The surface that this 66-residue minibinder covers on the UPF0301 protein Plabr_0747, from Planctomycetota, combines partly hydrophobic strands with neighbouring loops and helices that carry several acidic side chains.

Target sequence: MYDSLRGQFLLATRQLRDTNFFRAVVLLLEHNEEGAMGLIINRPSSVNVSHALAGHFDVPCSSDVIYVGGPVEPSALSMLHGNPSWGDRELSVIPDVYVGSSAEAFEAMVLNGGSESDVDANYRIFSGYAGWGEGQLEGEIARGDWFTLEATAPFVFHQRPYDVWDQLLREFHKQHRILPIPADRAEWN

Starting binder sequence: SKRAIYLRIVKYQAKLIVQAYRRRGISSPEFLREKFLHFLYKFFPGSREFTEEELIEILDKAMRSS

Predicted starting complex, target first:
Amino acid sequence: MYDSLRGQFLLATRQLRDTNFFRAVVLLLEHNEEGAMGLIINRPSSVNVSHALAGHFDVPCSSDVIYVGGPVEPSALSMLHGNPSWGDRELSVIPDVYVGSSAEAFEAMVLNGGSESDVDANYRIFSGYAGWGEGQLEGEIARGDWFTLEATAPFVFHQRPYDVWDQLLREFHKQHRILPIPADRAEWN
Amino acid sequence: SKRAIYLRIVKYQAKLIVQAYRRRGISSPEFLREKFLHFLYKFFPGSREFTEEELIEILDKAMRSS
């Protein structure tokens, strides 16, 4: 598989004027010749997880909120989590971040894997997706709409989502003051 | 198109469920089809743009390519 950006963050630049993506950080879940799809990871909503899932499971009361994953199919739900004991090593997008792959995974994570103690939250539920058609993401990157950088779990599950874009933009600029990955065989992370 | 975008999402879910259950040693096509359809009908209303036969064919392709 060549030059896929799967597992990268896309950082919306100041050139990008689409209001769906203003200051958005997207985790790319899939990127190939047919297009791309991802989740905006830094856009919490006002909708409680317990309210959103009340018709699906008997969900305990919680202050956790649904995140807006993107404009495609707003009623669709997806989940990212950091708990490898569920789904027996569900598909990893990046180290320590897994995609919930089944109704059982959603239920288990919300009912049993949600943190009550001083352990950090282990999941995020998203409403909707970000999507790109054939060649579209590549064109947007080429004209400067997005910066790309390696995604990491602490930012996916960041406790201050409104700080994420600024922090990653700063991290991106730090990386560009240091020489890019050298010509020696540095591969992917 | 809207249908093309939904197809991409459905294909992704098919890949996810095949990989997840194979890691648990489960490869029965009937079992995977049931879990796949249950998830889509529960969490992805856009899947109704496709017939059940179309959704099953997408899953079957994912089982062959994984």
């Amino acid at each position: 598989m060549y030059d896929s950006l799967r597992g990268q963050f896309l950082l919306a630049t100041r050139q990008l004027r689409d209001t769906n993506f203003f200051r958005a950080v997207v985790l790319l879940l899939e990127h190939n010749e047919e297009g791309a799809m991802g989740l905006i990871i830094n856009r919490p909503s006002s909708v409680n997880v317990s309210h959103a899932l009340a018709g699906h499971f008997d969900v305990p009361c919680s202050s956790d909120v649904i995140y807006v994953g993107g404009p495609v199919e707003p009623s669709a739900l997806s989940m990212l989590h950091g708990n490898p004991s569920w789904g027996d090593r569900e598909l990893s997008v990046i180290p320590d971040v897994y995609v919930g792959s089944s109704a059982e995974a959603f239920e288990a994570m919300v009912l049993n894997g949600g943190s009550e103690s001083d352990v950090d939250a282990n999941y995020r539920i998203f409403s909707g997706y970000a999507g790109w058609g054939e060649g579209q993401l590549e064109g947007e990157i080429a004209r400067g709409d997005w910066f790309t950088l390696e995604a990491t779990a602490p930012f996916v599950f960041h406790q201050r989502p409104y700080d994420v874009w600024d922090q990653l933009l700063r991290e991106f600029h730090k990386q560009h003051r240091i020489l890019p990955i050298p010509a020696d065989r540095a591969e992917w992370n | 198109s809207k249908r093309a975008i939904y197809l991409r999402i459905v294909k992704y879910q098919a890949k996810l469920i095949v990989q997840a259950y194979r890691r648990r040693g489960i490869s029965s096509p009937e079992f995977l089809r049931e879990k796949f359809l249950h998830f889509l009908y529960k969490f992805f209303p856009g899947s109704r743009e496709f017939t059940e036969e179309e959704l099953i064919e997408i899953l079957d392709k994912a089982m062959r390519s994984s």

The binder's first helix runs from target Val72 past Met37 to Leu91, while its second helix and the residues just beyond meet target Phe57, Phe106 and the loop around Glu73. All structures and effects on binding described here come from a computational prediction of the interface, and none is measured. Each mutant is built on and compared with the template, the best design so far. Swapped residues always belong to the binder, and the partners they touch to the target.

The first mutant changes glutamine 13 to leucine in the first helix, where the glutamine hydrogen-bonds to the backbone of target Ser101. The result is a large predicted loss. The binder can no longer be placed reliably, so its new contacts are unknown, but a wholly nonpolar side chain may be ill suited beside this polar backbone.

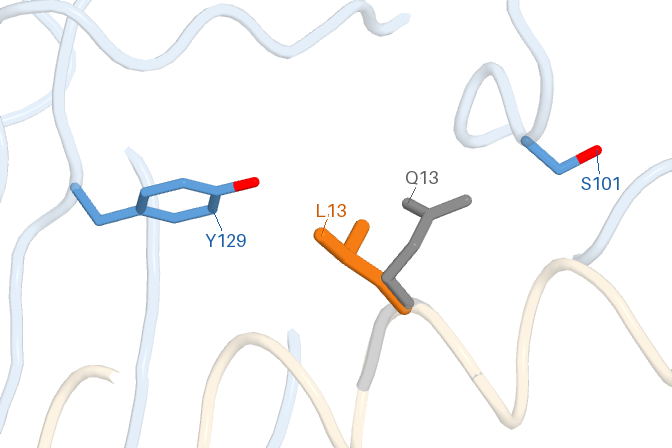
Glutamine 13 (gray) to leucine (orange), overlaid on the template's pose, with target Ser101 and Tyr129 in blue. In every panel, a dashed line is a polar contact in that particular model; only those that persist from model to model count as bonds in the text.

Swapping tyrosine 21 to arginine replaces a first-helix ring that only grazes target Ser102 and Glu104. The mutant ranks lower. Arg21 forms a salt bridge with Glu104, and binder Leu16 gains contact with target Ser101, so the contacts do not explain the loss.

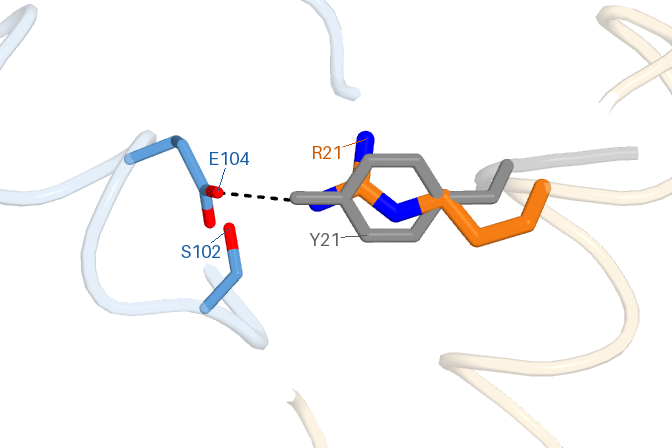
Tyrosine 21 to arginine, with target Ser102 and Glu104.

The next mutant pairs isoleucine 9 to valine with lysine 35 to methionine. Ile9, in the first helix, rests on target Met37 and Tyr129; Lys35, in the second, forms a salt bridge with Glu104. Predicted affinity decreases. Valine keeps both partners, but the salt bridge disappears, as do hydrogen bonds from binder Tyr6 and Gln13. These polar losses may be responsible, though neither swap is isolated.

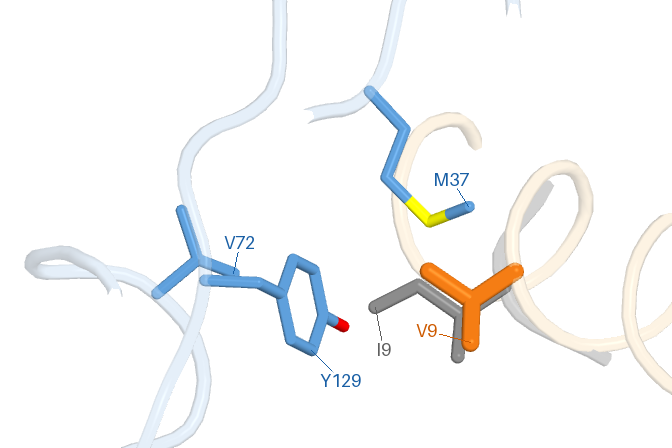
Isoleucine 9 to valine, with target Met37, Val72 and Tyr129.

Arginine 23 to tyrosine comes together with phenylalanine 39 to proline. Arg23, in the first helix, touches target Arg89 and hydrogen-bonds to the Glu90 backbone; Phe39, in the second, lies against Ser101, Ser102 and Phe106. The pair underperforms in silico, and no dependable bound arrangement emerges. Proline may disrupt the helix, although the tyrosine could also contribute.

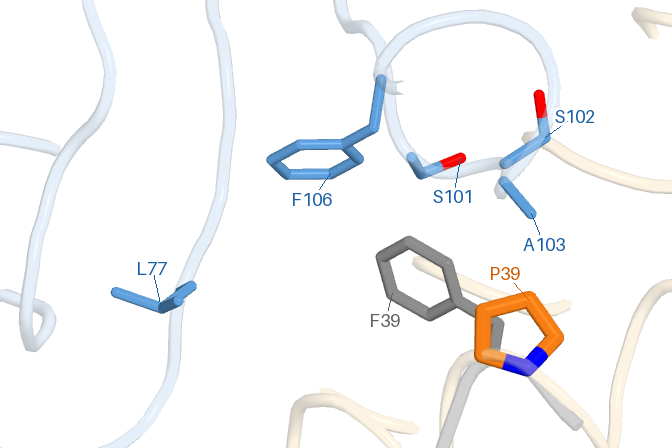
Phenylalanine 39 to proline, with target Leu77, Ser101, Ser102, Ala103 and Phe106.

Changing glutamine 19 to arginine alters a first-helix residue that just reaches target Leu91. This mutant comes out ahead in the prediction and becomes the template. Arg19 settles against Leu91, probably because its longer side chain offers more hydrocarbon surface. Nearby, binder Leu16 and Ile17 gain contact with target Ser101 and Ser102, and binder Tyr21 hydrogen-bonds to Glu104.

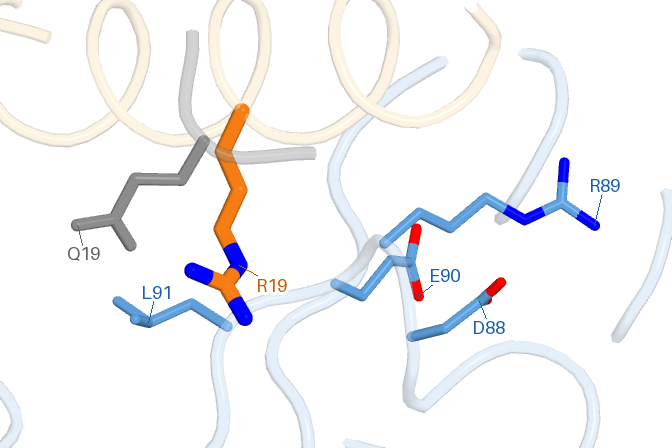
Glutamine 19 to arginine, with target Asp88, Arg89, Glu90 and Leu91.

Early in the first helix, isoleucine 5 to glutamine replaces a side chain lying against target Val72 and Gly131. Predicted affinity increases, and the swap is carried forward. Gln5 still touches Val72 and makes no new hydrogen bond. The contacts offer no clear reason, though an amide may suit a partly exposed position.

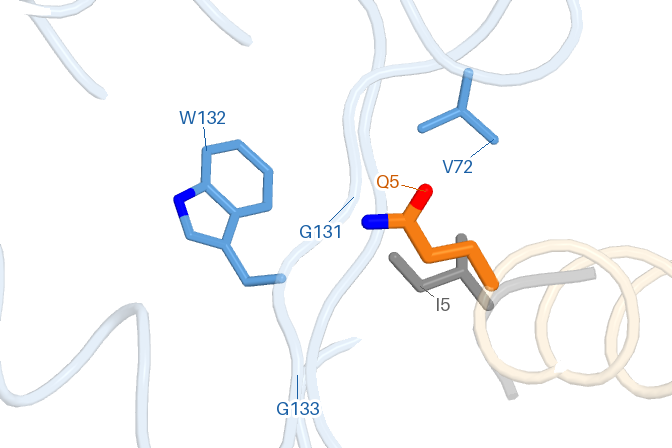
Isoleucine 5 to glutamine, with target Val72, Gly131, Trp132 and Gly133.

Midway along that helix, tyrosine 12 to isoleucine exchanges a ring that contacts target Leu29, Glu30, Met37 and Leu91. The mutant ranks far lower. Isoleucine retains Glu30 and Met37 but reaches neither leucine, which suggests that it is too short to span this largely hydrophobic patch.

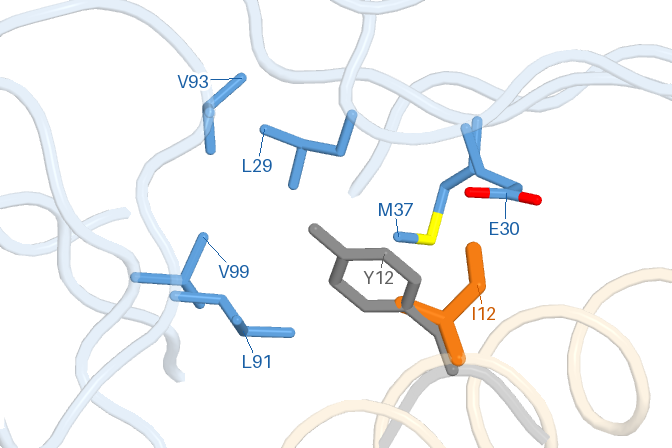
Tyrosine 12 to isoleucine, with target Leu29, Glu30, Met37, Leu91, Val93 and Val99.

Lysine 2 to glutamine affects a residue near the amino terminus with no lasting target contact. The prediction is essentially unchanged, and the template stays. Gln2 also has no steady partner, so despite shifts elsewhere in the interface, this charge appears to matter little.

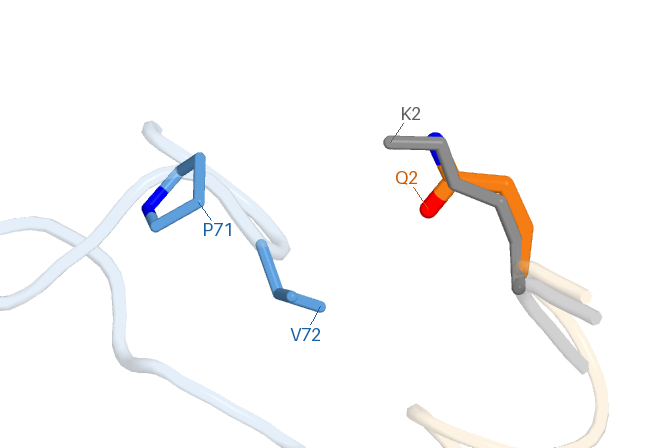
Lysine 2 to glutamine, with target Pro71 and Val72.

Another mutant combines arginine 19 to lysine with lysine 42 to phenylalanine. Arg19 leans on target Leu91, and Lys42, in the second helix, on His56. The combination comes out behind in the prediction. Phe42 keeps the histidine contact, whereas Lys19 only brushes Leu91, as glutamine does. That looser packing is a plausible cause, but the swaps cannot be separated.

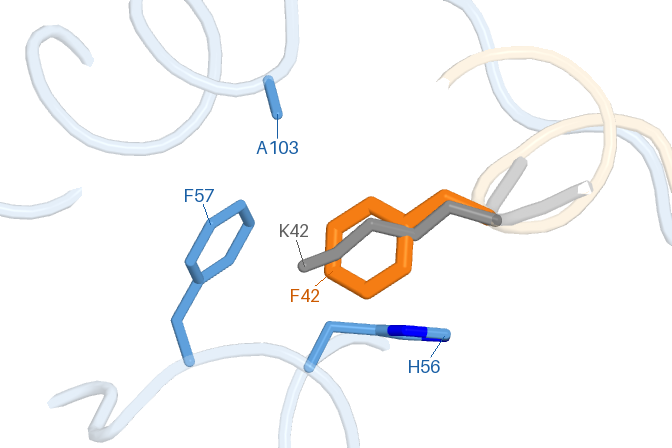
Lysine 42 to phenylalanine, with target His56, Phe57 and Ala103.

In the loop after the second helix, phenylalanine 44 to proline replaces a ring set against target Glu73 and Ala76. Predicted affinity decreases sharply. Proline merely skims Ser75 and Ala76, and binder Tyr6 and Arg8 lose contacts, despite new backbone hydrogen bonds elsewhere. Losing the aromatic ring and constraining the loop probably alter how the first helix sits.

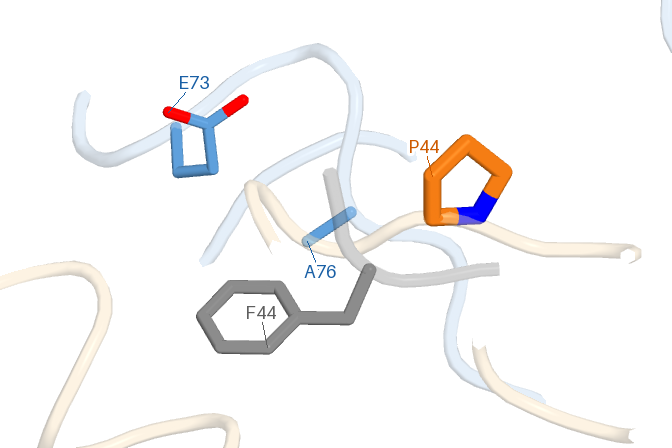
Phenylalanine 44 to proline, with target Glu73 and Ala76.

Arginine 23 to alanine is paired with histidine 38 to glutamate. In this template Arg23 touches target Asp88 and hydrogen-bonds to its backbone, while His38, in the second helix, grazes Ala103. The mutant outperforms the template in silico, and both swaps are kept. Ala23 touches target Arg89, binder Ala20 gains a backbone hydrogen bond to that residue, and Glu38 remains peripheral. The small alanine may let the helix approach more closely, although the glutamate could share the credit.

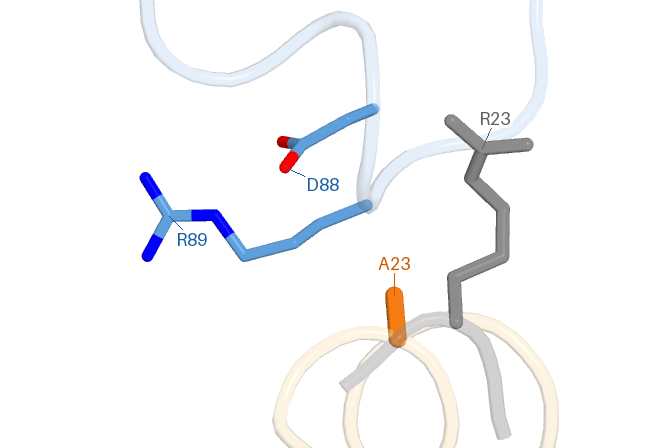
Arginine 23 to alanine, with target Asp88 and Arg89.

Glutamine 13 to tyrosine revisits the residue bonded to the backbone of target Ser101. The mutant ranks about level and is not retained. Tyr13 lies against target Val99 and Tyr129 and hydrogen-bonds to the latter, while binder Tyr12 loses Leu91 and Val99. The Ser101 bond thus seems replaceable, perhaps because tyrosine, unlike leucine, can find another polar partner.

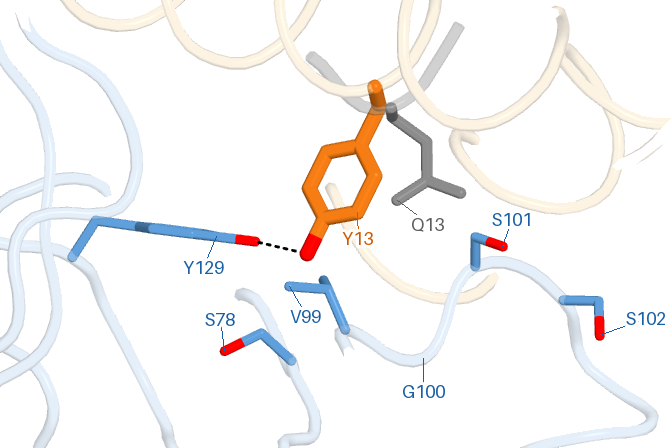
Glutamine 13 to tyrosine, with target Ser78, Val99, Gly100, Ser101, Ser102 and Tyr129.

With isoleucine 17 to threonine, the swap falls on a first-helix residue touching target Ser102. Predicted affinity holds about steady, leaving the template in place. Threonine only brushes Ser101, which suggests that the isoleucine's contact contributes little.

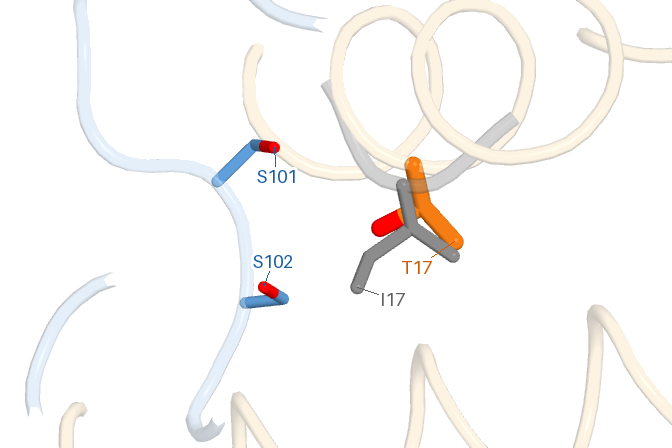
Isoleucine 17 to threonine, with target Ser101 and Ser102.

Tyrosine 12 to lysine accompanies arginine 24 to lysine, both in the first helix. Tyr12 now covers target Leu29, Glu30, Met37, Leu91 and Val99; Arg24 forms a salt bridge with Glu104 and lies against the like-charged Arg89. A large predicted loss follows. Lys12 pairs with Glu30 but gives up packing against the leucines and valine and approaches the positive target Arg6, while binder Lys15 loses its own bridge to Glu30. Lys24 touches Gly87. Given the isoleucine result at position 12, the missing ring is a likely cause, though position 24 may add to it.

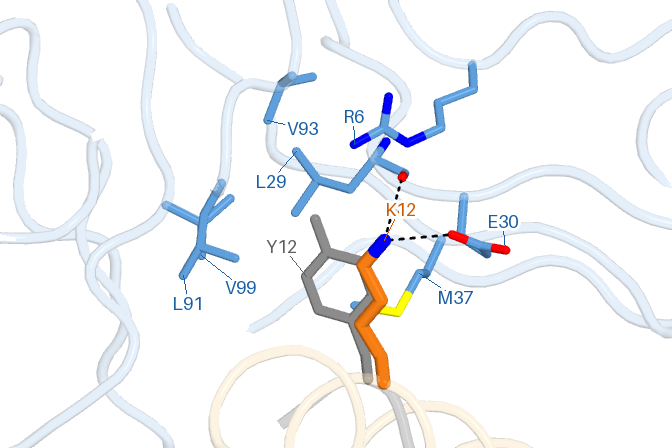
Tyrosine 12 to lysine, with target Arg6, Leu29, Glu30, Met37, Leu91, Val93 and Val99.

Isoleucine 9 to valine returns, this time with phenylalanine 39 to arginine. In the template, Ile9 touches target Tyr129, and Phe39 touches Ser102 and Phe106. There is no clear predicted gain or loss, and neither swap is kept. Val9 contacts Met37 and Tyr129, while Arg39 hydrogen-bonds to the Ser101 backbone, possibly compensating for the lost aromatic packing.

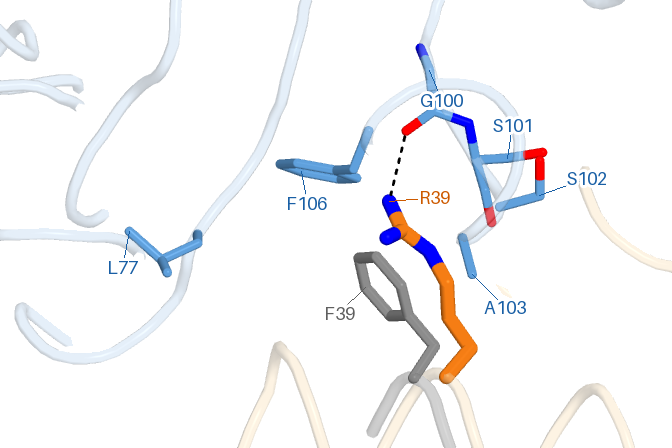
Phenylalanine 39 to arginine, with target Leu77, Gly100, Ser101, Ser102, Ala103 and Phe106.

Isoleucine 9 to leucine moves the branch point of the side chain resting on target Tyr129. The mutant ranks lower. Leucine still touches Tyr129, but binder Tyr6 loses Val72, and binder Phe44 and Gly46 lose their contacts with Glu73. The altered shape may unsettle its neighbours on that target loop.

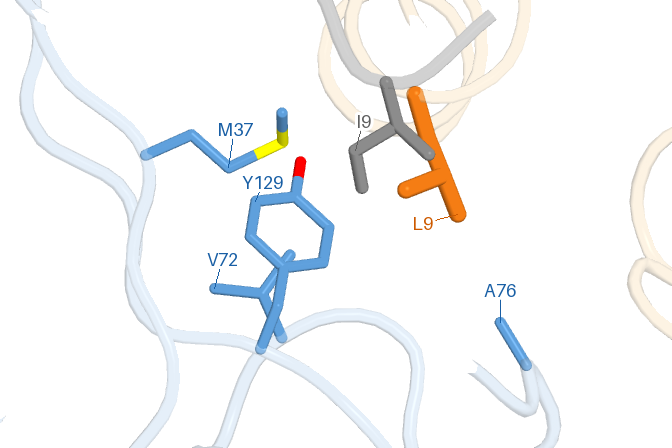
Isoleucine 9 to leucine, with target Met37, Val72, Ala76 and Tyr129.

The best design overall carries isoleucine 5 to glutamine, glutamine 19 to arginine, arginine 23 to alanine and histidine 38 to glutamate. It ranks far higher than the start, and its interface is predicted with confidence.

Final binder sequence: SKRAQYLRIVKYQAKLIVRAYRARGISSPEFLREKFLEFLYKFFPGSREFTEEELIEILDKAMRSS

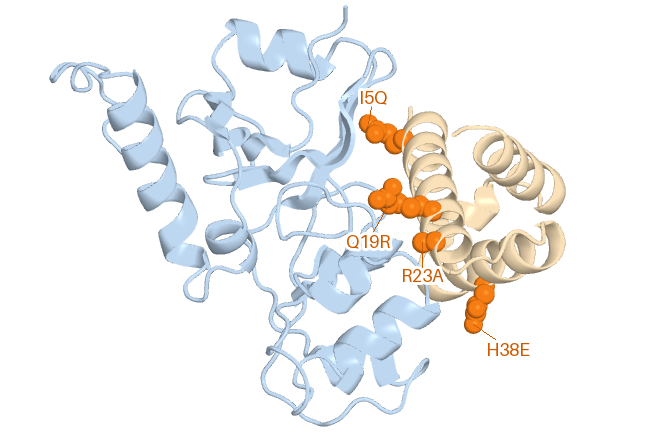
The final complex, with the target pale blue, the binder pale orange and side chains that differ from the start as orange spheres.

Against this target, the predictions favor aromatic side chains at binder position 12, where tyrosine spans the patch around target Leu29, Met37 and Leu91, and at 44, where phenylalanine meets Glu73 and Ala76. They also favor a hydrogen-bonding side chain at 13, glutamine at 5, arginine at 19, and alanine at 23 together with glutamate at 38. Binder Tyr6, Arg8, Lys15, Leu16 and Phe43 supply much of the remaining modelled interface, although no swap tests them. Positions 2 and 17 tolerate the polar replacements tried, and valine at 9 is tolerated alongside arginine at 39. The predictions argue against isoleucine at 12, leucine at 9 or 13, arginine at 21 and proline at 44, and, less certainly because each comes with a second swap, lysine at 12 and proline at 39.